Client: The target is tubulin polymerization-promoting protein family member 3, and the site spans helices and loops from both ends of this sequence: MAENADMEQLLTAFRKFAVHGDTKATGKDLTGKNWAKLCKDCKIIDGKNITGTDVDIVFSKVKQKTSRVINYEEFQKALEELAPKRFKGQSKEESRYSQH

The binder is a nanobody, starting as: QWQLVESGGGLVQAGGSLRLSCTASGFTGAILLEGWYRQTAGNEREWVAFISLGGRTNYADSVKGRFTISRDNAKNTVYLQMNSLKPEDTAVYYCAALVFSPVMSYHWGQGTPVTVSS

Backbone model:
């Protein structure tokens, strides 16, 4: 179904970056460094609405207090925390185009 | 290419209700957030509501308590139930989605006009 394919793209990206730079990684956890790289490579950090600082803050917010990594559920929550900033920020861009 | 297609707009009397639909088709990514904007002539596009991947909803203050956003995953459709409509709700309503594929990008519908008469 289309919904399952959508979720597979998220899970695939999570696993790819979870193992980045670590041959012993299992793909179950994402470090702060690899989370930031995911956000950069996937254009979540866009230079206007979401910054590197924003993604670092969100990582700290969704992880467990004693952890230095996030699991897939926490990754999804991090995206949910960031999405409104990208979504609402687009209204300025769209309003500029609509004036044409 | 994939598209967002709105429907359900029209003319309604103040106090009435409309249900807008937004159906996504042909897409190849995860929709992280879907929502609605509205725009009146000469004004900036105003955010109305969104629903996230996890089902969290949020509303602009001007529509809280009157509008409800929901999602039917089986139909790949997001709804905006608009109750207790006021003349100031008159606008073109746009569906929008934030998509991850694996690059995050925005996608917009063409808009559906809603007119609320007094």
């Amino acid at each position: 179904m289309a919904e399952n394919a959508d979720m597979e793209q998220l899970l695939t990206a999570f696993r790819k970056f979870a193992v980045h730079g670590d041959t012993k990684a299992t793909g179950k956890d994402l470090t702060g460094k690899n989370w930031a790289k995911l956000c950069k490579d996937c254009k979540i950090i866009d230079g206007k609405n979401i910054t590197g600082t924003d993604v670092d803050i969100v990582f700290s917010k969704v992880k467990q207090k004693t952890s230095r990594v996030i699991n897939y559920e926490e990754f999804q929550k991090a995206l949910e925390e960031l999405a409104p900033k990208r979504f609402k920020g687009q209204s300025k861009e769209e309003s500029r185009y609509s004036q044409h | 290419q994939w598209q967002l297609v709105e429907s359900g707009g029209g003319l309604v009397q103040a106090g009435g209700s409309l249900r807008l639909s937004c159906t996504a088709s042909g897409f190849t990514g995860a929709i992280l957030l879907e929502g609605w904007y509205r725009q009146t002539a000469g004004n900036e596009r105003e955010w109305v509501a969104f629903i996230s991947l996890g089902g969290r909803t949020n509303y602009a203050d001007s529509v809280k308590g009157r509008f409800t956003i929901s999602r039917d995953n089986a139909k790949n459709t997001v709804y905006l139930q608009m109750n207790s409509l006021k003349p100031e709700d008159t606008a073109v309503y746009y569906c929008a989605a934030l998509v991850f594929s694996p690059v995050m990008s925005y996608h917009w519908g063409q808009g559906t006009p809603v007119t609320v008469s007094s």

Consultant: Structures and binding effects here are all computed predictions, with no assay behind them. Numbering is sequential along each chain, not by antibody convention.

Client: Binder Ala30, in CDR1, rests against target Leu10. Is the alanine 30 to leucine mutant predicted to bind more strongly?

Consultant: No, it appears comparable, so the start remains the running best. Leucine also reaches target Asp6 and Met7, without evident benefit.

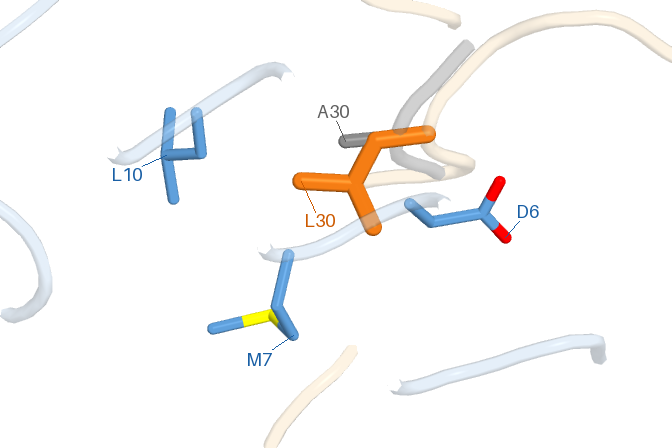
Alanine 30 to leucine, with the old side chain gray, the new one orange, and target Asp6, Met7 and Leu10 blue. The close-ups each come from a single predicted structure, whose polar contacts are dashed; the description keeps to bonds found in a majority of the models.

Client: In CDR3, Pro102 grazes target Gln9 and Cys42. Does proline 102 to tryptophan strengthen the hold?

Consultant: No, predicted binding stays roughly where it was, and proline stays. Tryptophan lies against target Thr12, Ala13 and Lys16, but covering more surface need not improve affinity.

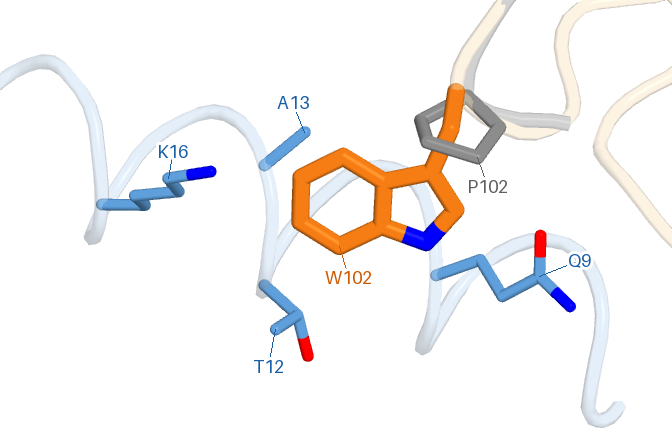
Proline 102 to tryptophan, with target Gln9, Thr12, Ala13 and Lys16.

Client: CDR1's Leu33 contacts target Ala83, Pro84 and Phe87. Describe how leucine 33 to alanine compares with the running best.

Consultant: It is predicted to bind more tightly and becomes the running best. Alanine touches only Phe87. Binder Tyr37 gains a hydrogen bond to target Gln90's backbone and binder Phe50 meets target Lys88, while contacts with target Glu94 and Ser95 are lost. The smaller side chain may let its neighbours settle closer.

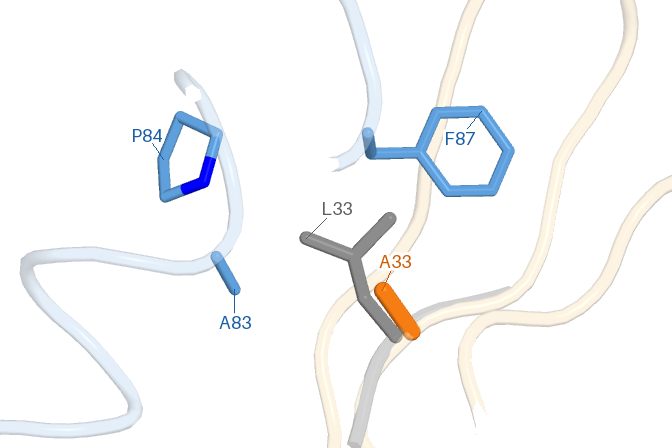
Leucine 33 to alanine, with target Ala83, Pro84 and Phe87.

Client: CDR3's Phe100 nestles among target Gln9, Leu10, Ala13 and Cys42. Does phenylalanine 100 to alanine push affinity up or down?

Consultant: Far down, in the prediction, so phenylalanine stays. No reliable bound arrangement emerges, probably because a methyl group cannot fill this largely nonpolar pocket.

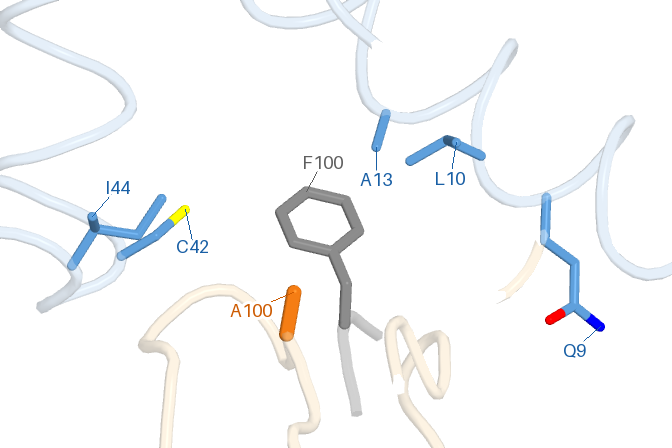
Phenylalanine 100 to alanine, with target Gln9, Leu10, Ala13 and Cys42.

Client: CDR3's Met104 touches target Ile44 and Arg86, and its backbone hydrogen-bonds to that of target Cys42. Is methionine 104 to leucine predicted to bind more strongly?

Consultant: No, it appears comparable and is set aside. Leucine keeps those contacts, as a similar hydrophobic residue might, though binder Tyr37 loses a bond to target Lys88 and binder Leu98 leaves target Ala83.

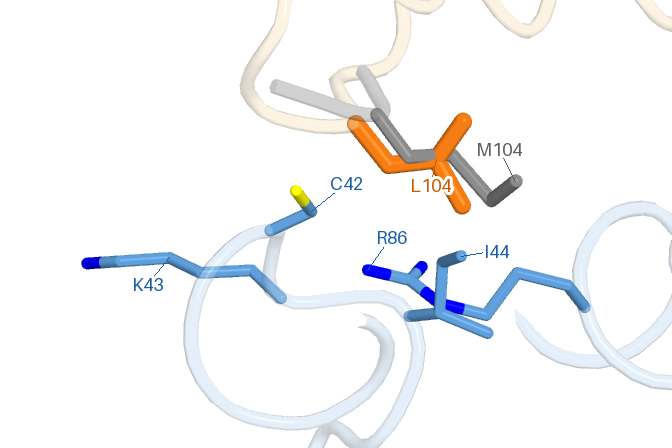
Methionine 104 to leucine, with target Cys42, Ile44 and Arg86.

Client: In CDR2, Gly54's backbone hydrogen-bonds to target Glu80. Does glycine 54 to tyrosine strengthen the hold?

Consultant: No, modelled binding hardly moves, so glycine stays. Tyrosine keeps that bond, adds one to target Gln76 and leans on both residues. Binder Tyr106 loses hold of target Arg86, perhaps cancelling the gain.

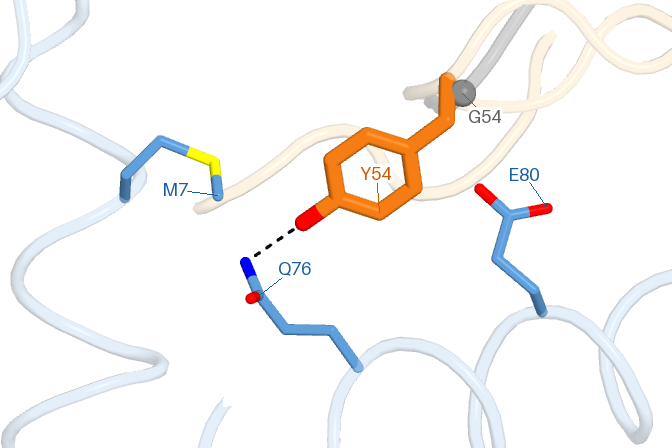
Glycine 54 to tyrosine, with target Met7, Gln76 and Glu80.

Client: CDR3's Ser101 just brushes target Gln9. How does serine 101 to alanine compare with the running best?

Consultant: It is expected to bind about equally and isn't kept. Alanine brushes Gln9 too, suggesting the hydroxyl contributes little.

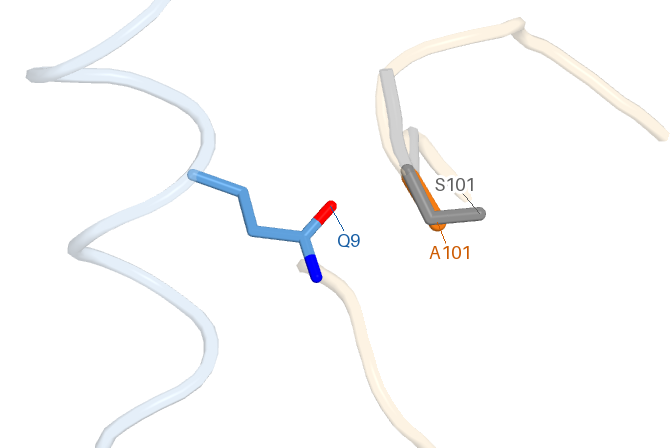
Serine 101 to alanine, with target Gln9.

Client: CDR1's Gly35 lightly touches target Phe87. I'd welcome your opinion on whether glycine 35 to glutamate pushes affinity up or down.

Consultant: Sharply down, by prediction, so glycine stays. The mutant has no dependable placement on the target. Glutamate probably forces bulk and charge into the space beside Phe87's nonpolar ring.

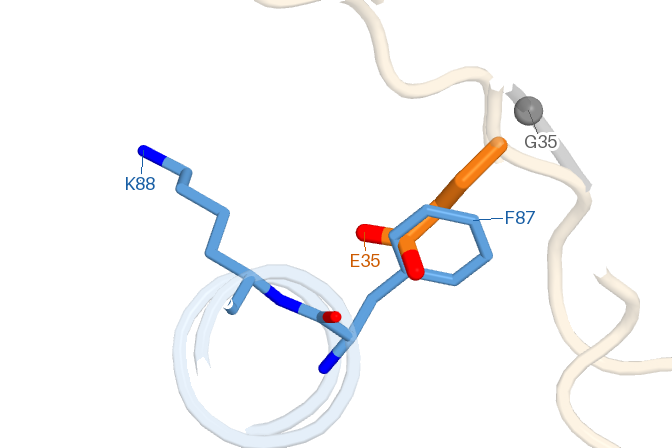
Glycine 35 to glutamate, laid onto the earlier design's pose, with target Phe87 and Lys88.

Client: CDR3's Ala97 also skims target Phe87. Is alanine 97 to phenylalanine predicted to bind more strongly?

Consultant: No, it appears weaker and is dropped. The new ring finds no lasting target contact. Binder Ala30 and Leu98 gain contacts, but binder Tyr37, Trp47 and Phe50 lose theirs with target Gln90, Phe87 and Lys88, respectively. The bulk may disturb that face indirectly.

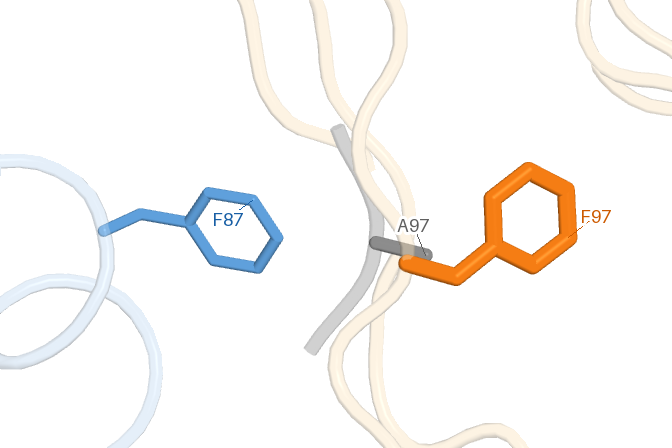
Alanine 97 to phenylalanine, with target Phe87.

Client: CDR2's Ser52 hydrogen-bonds to target Glu80. Does serine 52 to threonine strengthen the hold?

Consultant: Yes, it strengthens predicted binding and joins Ala33 in the running best. Threonine keeps the bond and also presses against Glu80. Its extra methyl plausibly improves the fit without sacrificing the hydroxyl.

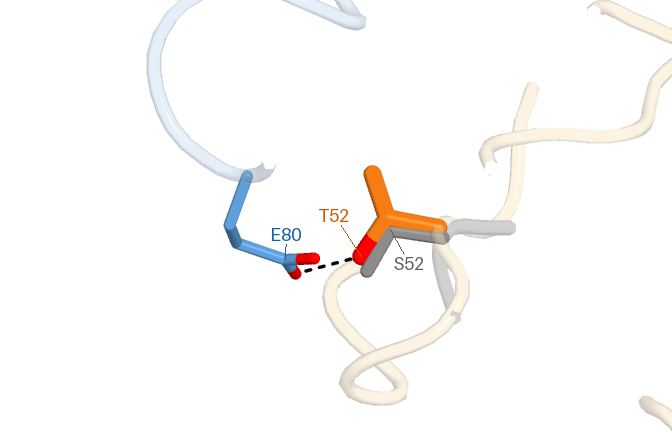
Serine 52 to threonine, with target Glu80.

Client: Arg56, also in CDR2, lies against target Glu80. Describe how arginine 56 to lysine compares.

Consultant: Its computed binding is much like that of the running best, which stands. Lysine only grazes target Glu80 and Pro84, so close packing here seems dispensable, at least with the positive charge preserved.

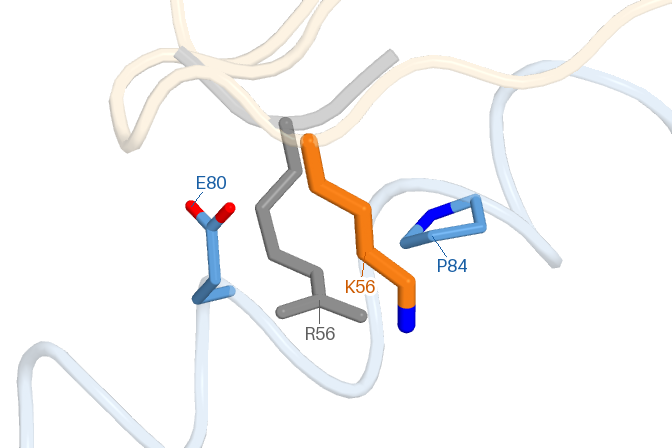
Arginine 56 to lysine, with target Glu80 and Pro84.

Client: CDR1's Phe27 has no consistent target contact. Does phenylalanine 27 to alanine move affinity up or down?

Consultant: Neither direction, the prediction suggests, and the swap is left out. Alanine scarcely reaches target Asp6, which fits a peripheral position.

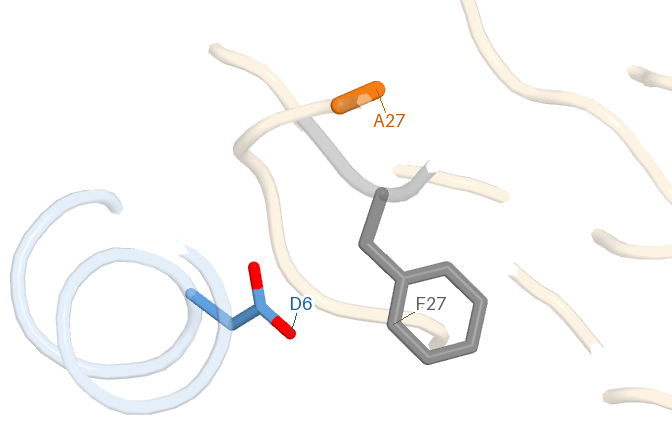
Phenylalanine 27 to alanine, with target Asp6.

Client: Back to binder Phe100, against target Gln9, Leu10, Ala13 and Cys42. Is phenylalanine 100 to threonine predicted to bind more strongly?

Consultant: No, it appears far weaker and is discarded. Threonine makes only glancing contact with Gln9 and Leu10, and is probably too short and polar to replace the ring.

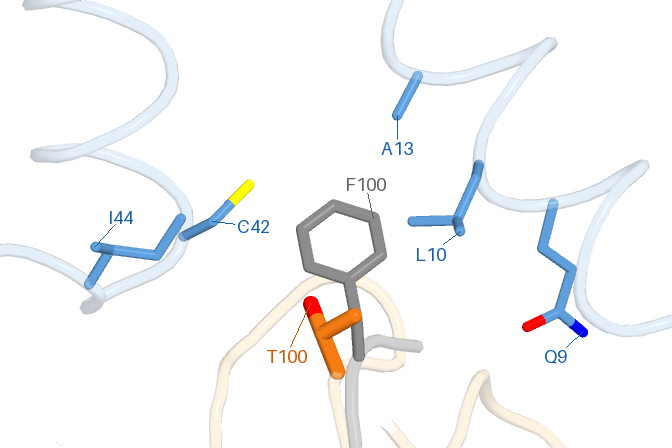
Phenylalanine 100 to threonine, with target Gln9, Leu10, Ala13 and Cys42.

Client: In that same pocket, does phenylalanine 100 to tyrosine strengthen the hold?

Consultant: No, predicted binding gets much weaker, so phenylalanine stays. Tyrosine touches the same residues, and binder Leu98 leaving target Ala83 hardly explains such a drop. Perhaps the hydroxyl is costly to bury without a hydrogen-bond partner.

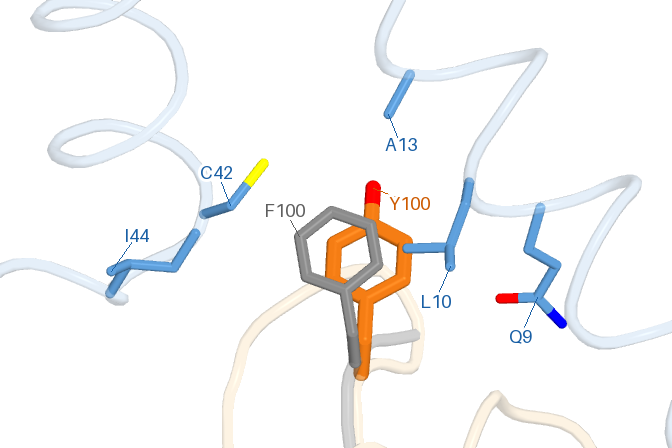
Phenylalanine 100 to tyrosine, with target Gln9, Leu10, Ala13 and Cys42.

Client: Binder Met104 still engages target Cys42, Ile44 and Arg86. How does methionine 104 to leucine compare now that the binder carries Thr52?

Consultant: Again it is predicted to bind about as the running best does, and methionine stays. Leucine preserves those contacts, while binder Arg56 gains a hydrogen bond to target Glu80's backbone, to no clear advantage.

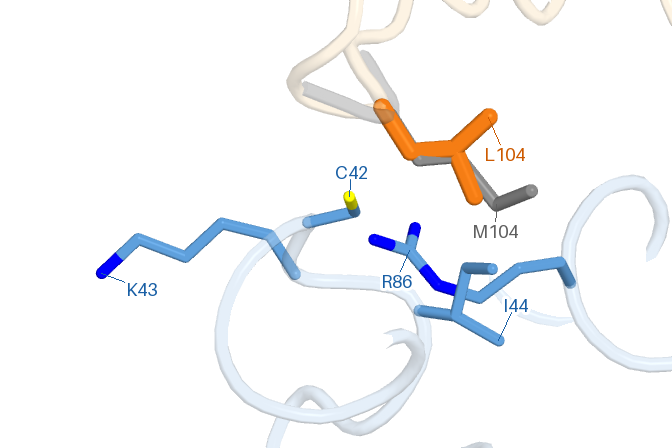
Methionine 104 to leucine, with target Cys42, Lys43, Ile44 and Arg86.

Client: Binder Gly35 still only grazes target Phe87. Would glycine 35 to tyrosine push affinity up or down?

Consultant: Far down, as modelled, so glycine remains. Tyrosine meets Phe87 and hydrogen-bonds to target Ala83's backbone, but the binder shifts. Its Tyr37 gains packing against target Lys88 while its Trp47 and Phe50 lose theirs, and its Ala96 leaves Phe87. As with glutamate, there seems to be too little room.

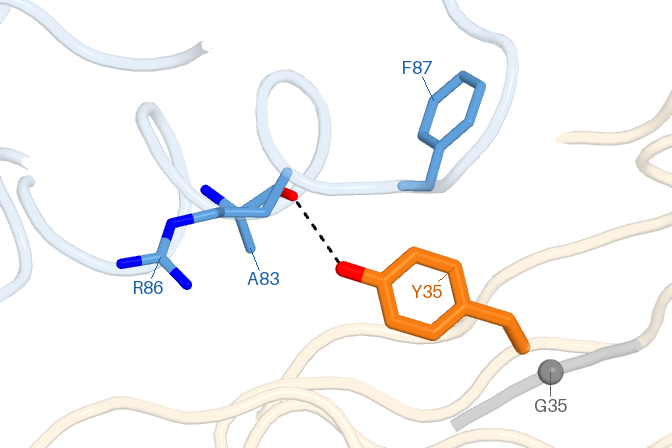
Glycine 35 to tyrosine, with target Ala83, Arg86 and Phe87.

Client: CDR3's Tyr106 sits against target Phe87 and Gln90, hydrogen-bonding to Phe87's backbone. Is tyrosine 106 to glutamine predicted to bind more strongly?

Consultant: Yes, it appears stronger and becomes the running best. Glutamine keeps those contacts and pairs its backbone with that of target Arg96. Binder Met104's backbone gains a bond to target Arg86, and binder Trp108 touches and hydrogen-bonds to target Ser95. The slimmer side chain may let this target loop draw alongside.

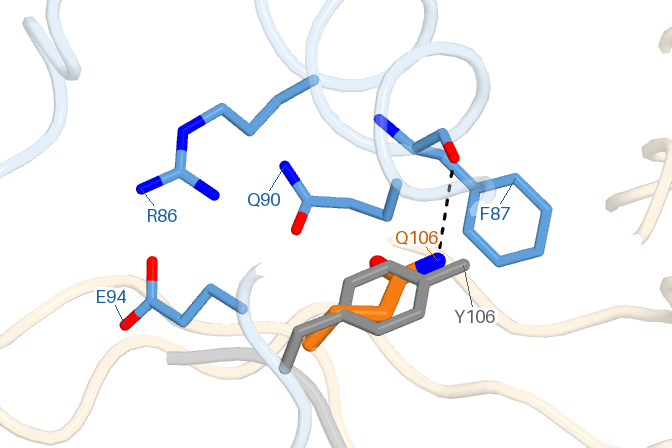
Tyrosine 106 to glutamine, with target Arg86, Phe87, Gln90 and Glu94.

Client: Which design is best overall?

Consultant: The one combining Ala33, Thr52 and Gln106, predicted to bind far better than the start, with a confidently modelled interface: QWQLVESGGGLVQAGGSLRLSCTASGFTGAILAEGWYRQTAGNEREWVAFITLGGRTNYADSVKGRFTISRDNAKNTVYLQMNSLKPEDTAVYYCAALVFSPVMSQHWGQGTPVTVSS

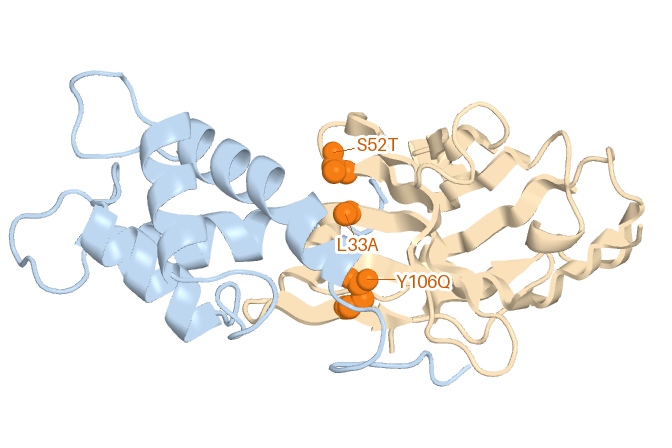
The final complex, with the target pale blue, the binder pale orange and side chains that differ from the start as orange spheres.

Client: So what does this target want from a binder?

Consultant: The predictions favor two hydrophobic anchors. Binder Phe100 fits against target Leu10, Ala13 and Cys42, while target Phe87 lies among binder Ala33, Tyr37, Phe50, Ala96 and Gln106. Around Phe87, they favor leaving room, with alanine at binder positions 33 and 97 and glycine at 35.

Hydrogen bonds complete the interface. Threonine at binder position 52 suits target Glu80, and glutamine at 106 suits the target loop around Arg96. Binder position 104 takes methionine or leucine, its backbone paired with target Cys42.

The predictions argue against shrinking binder Phe100 or giving it a hydroxyl, and against bulk at binder positions 35 and 97. The larger side chains tried at 30, 54 and 102 add contacts but no expected affinity.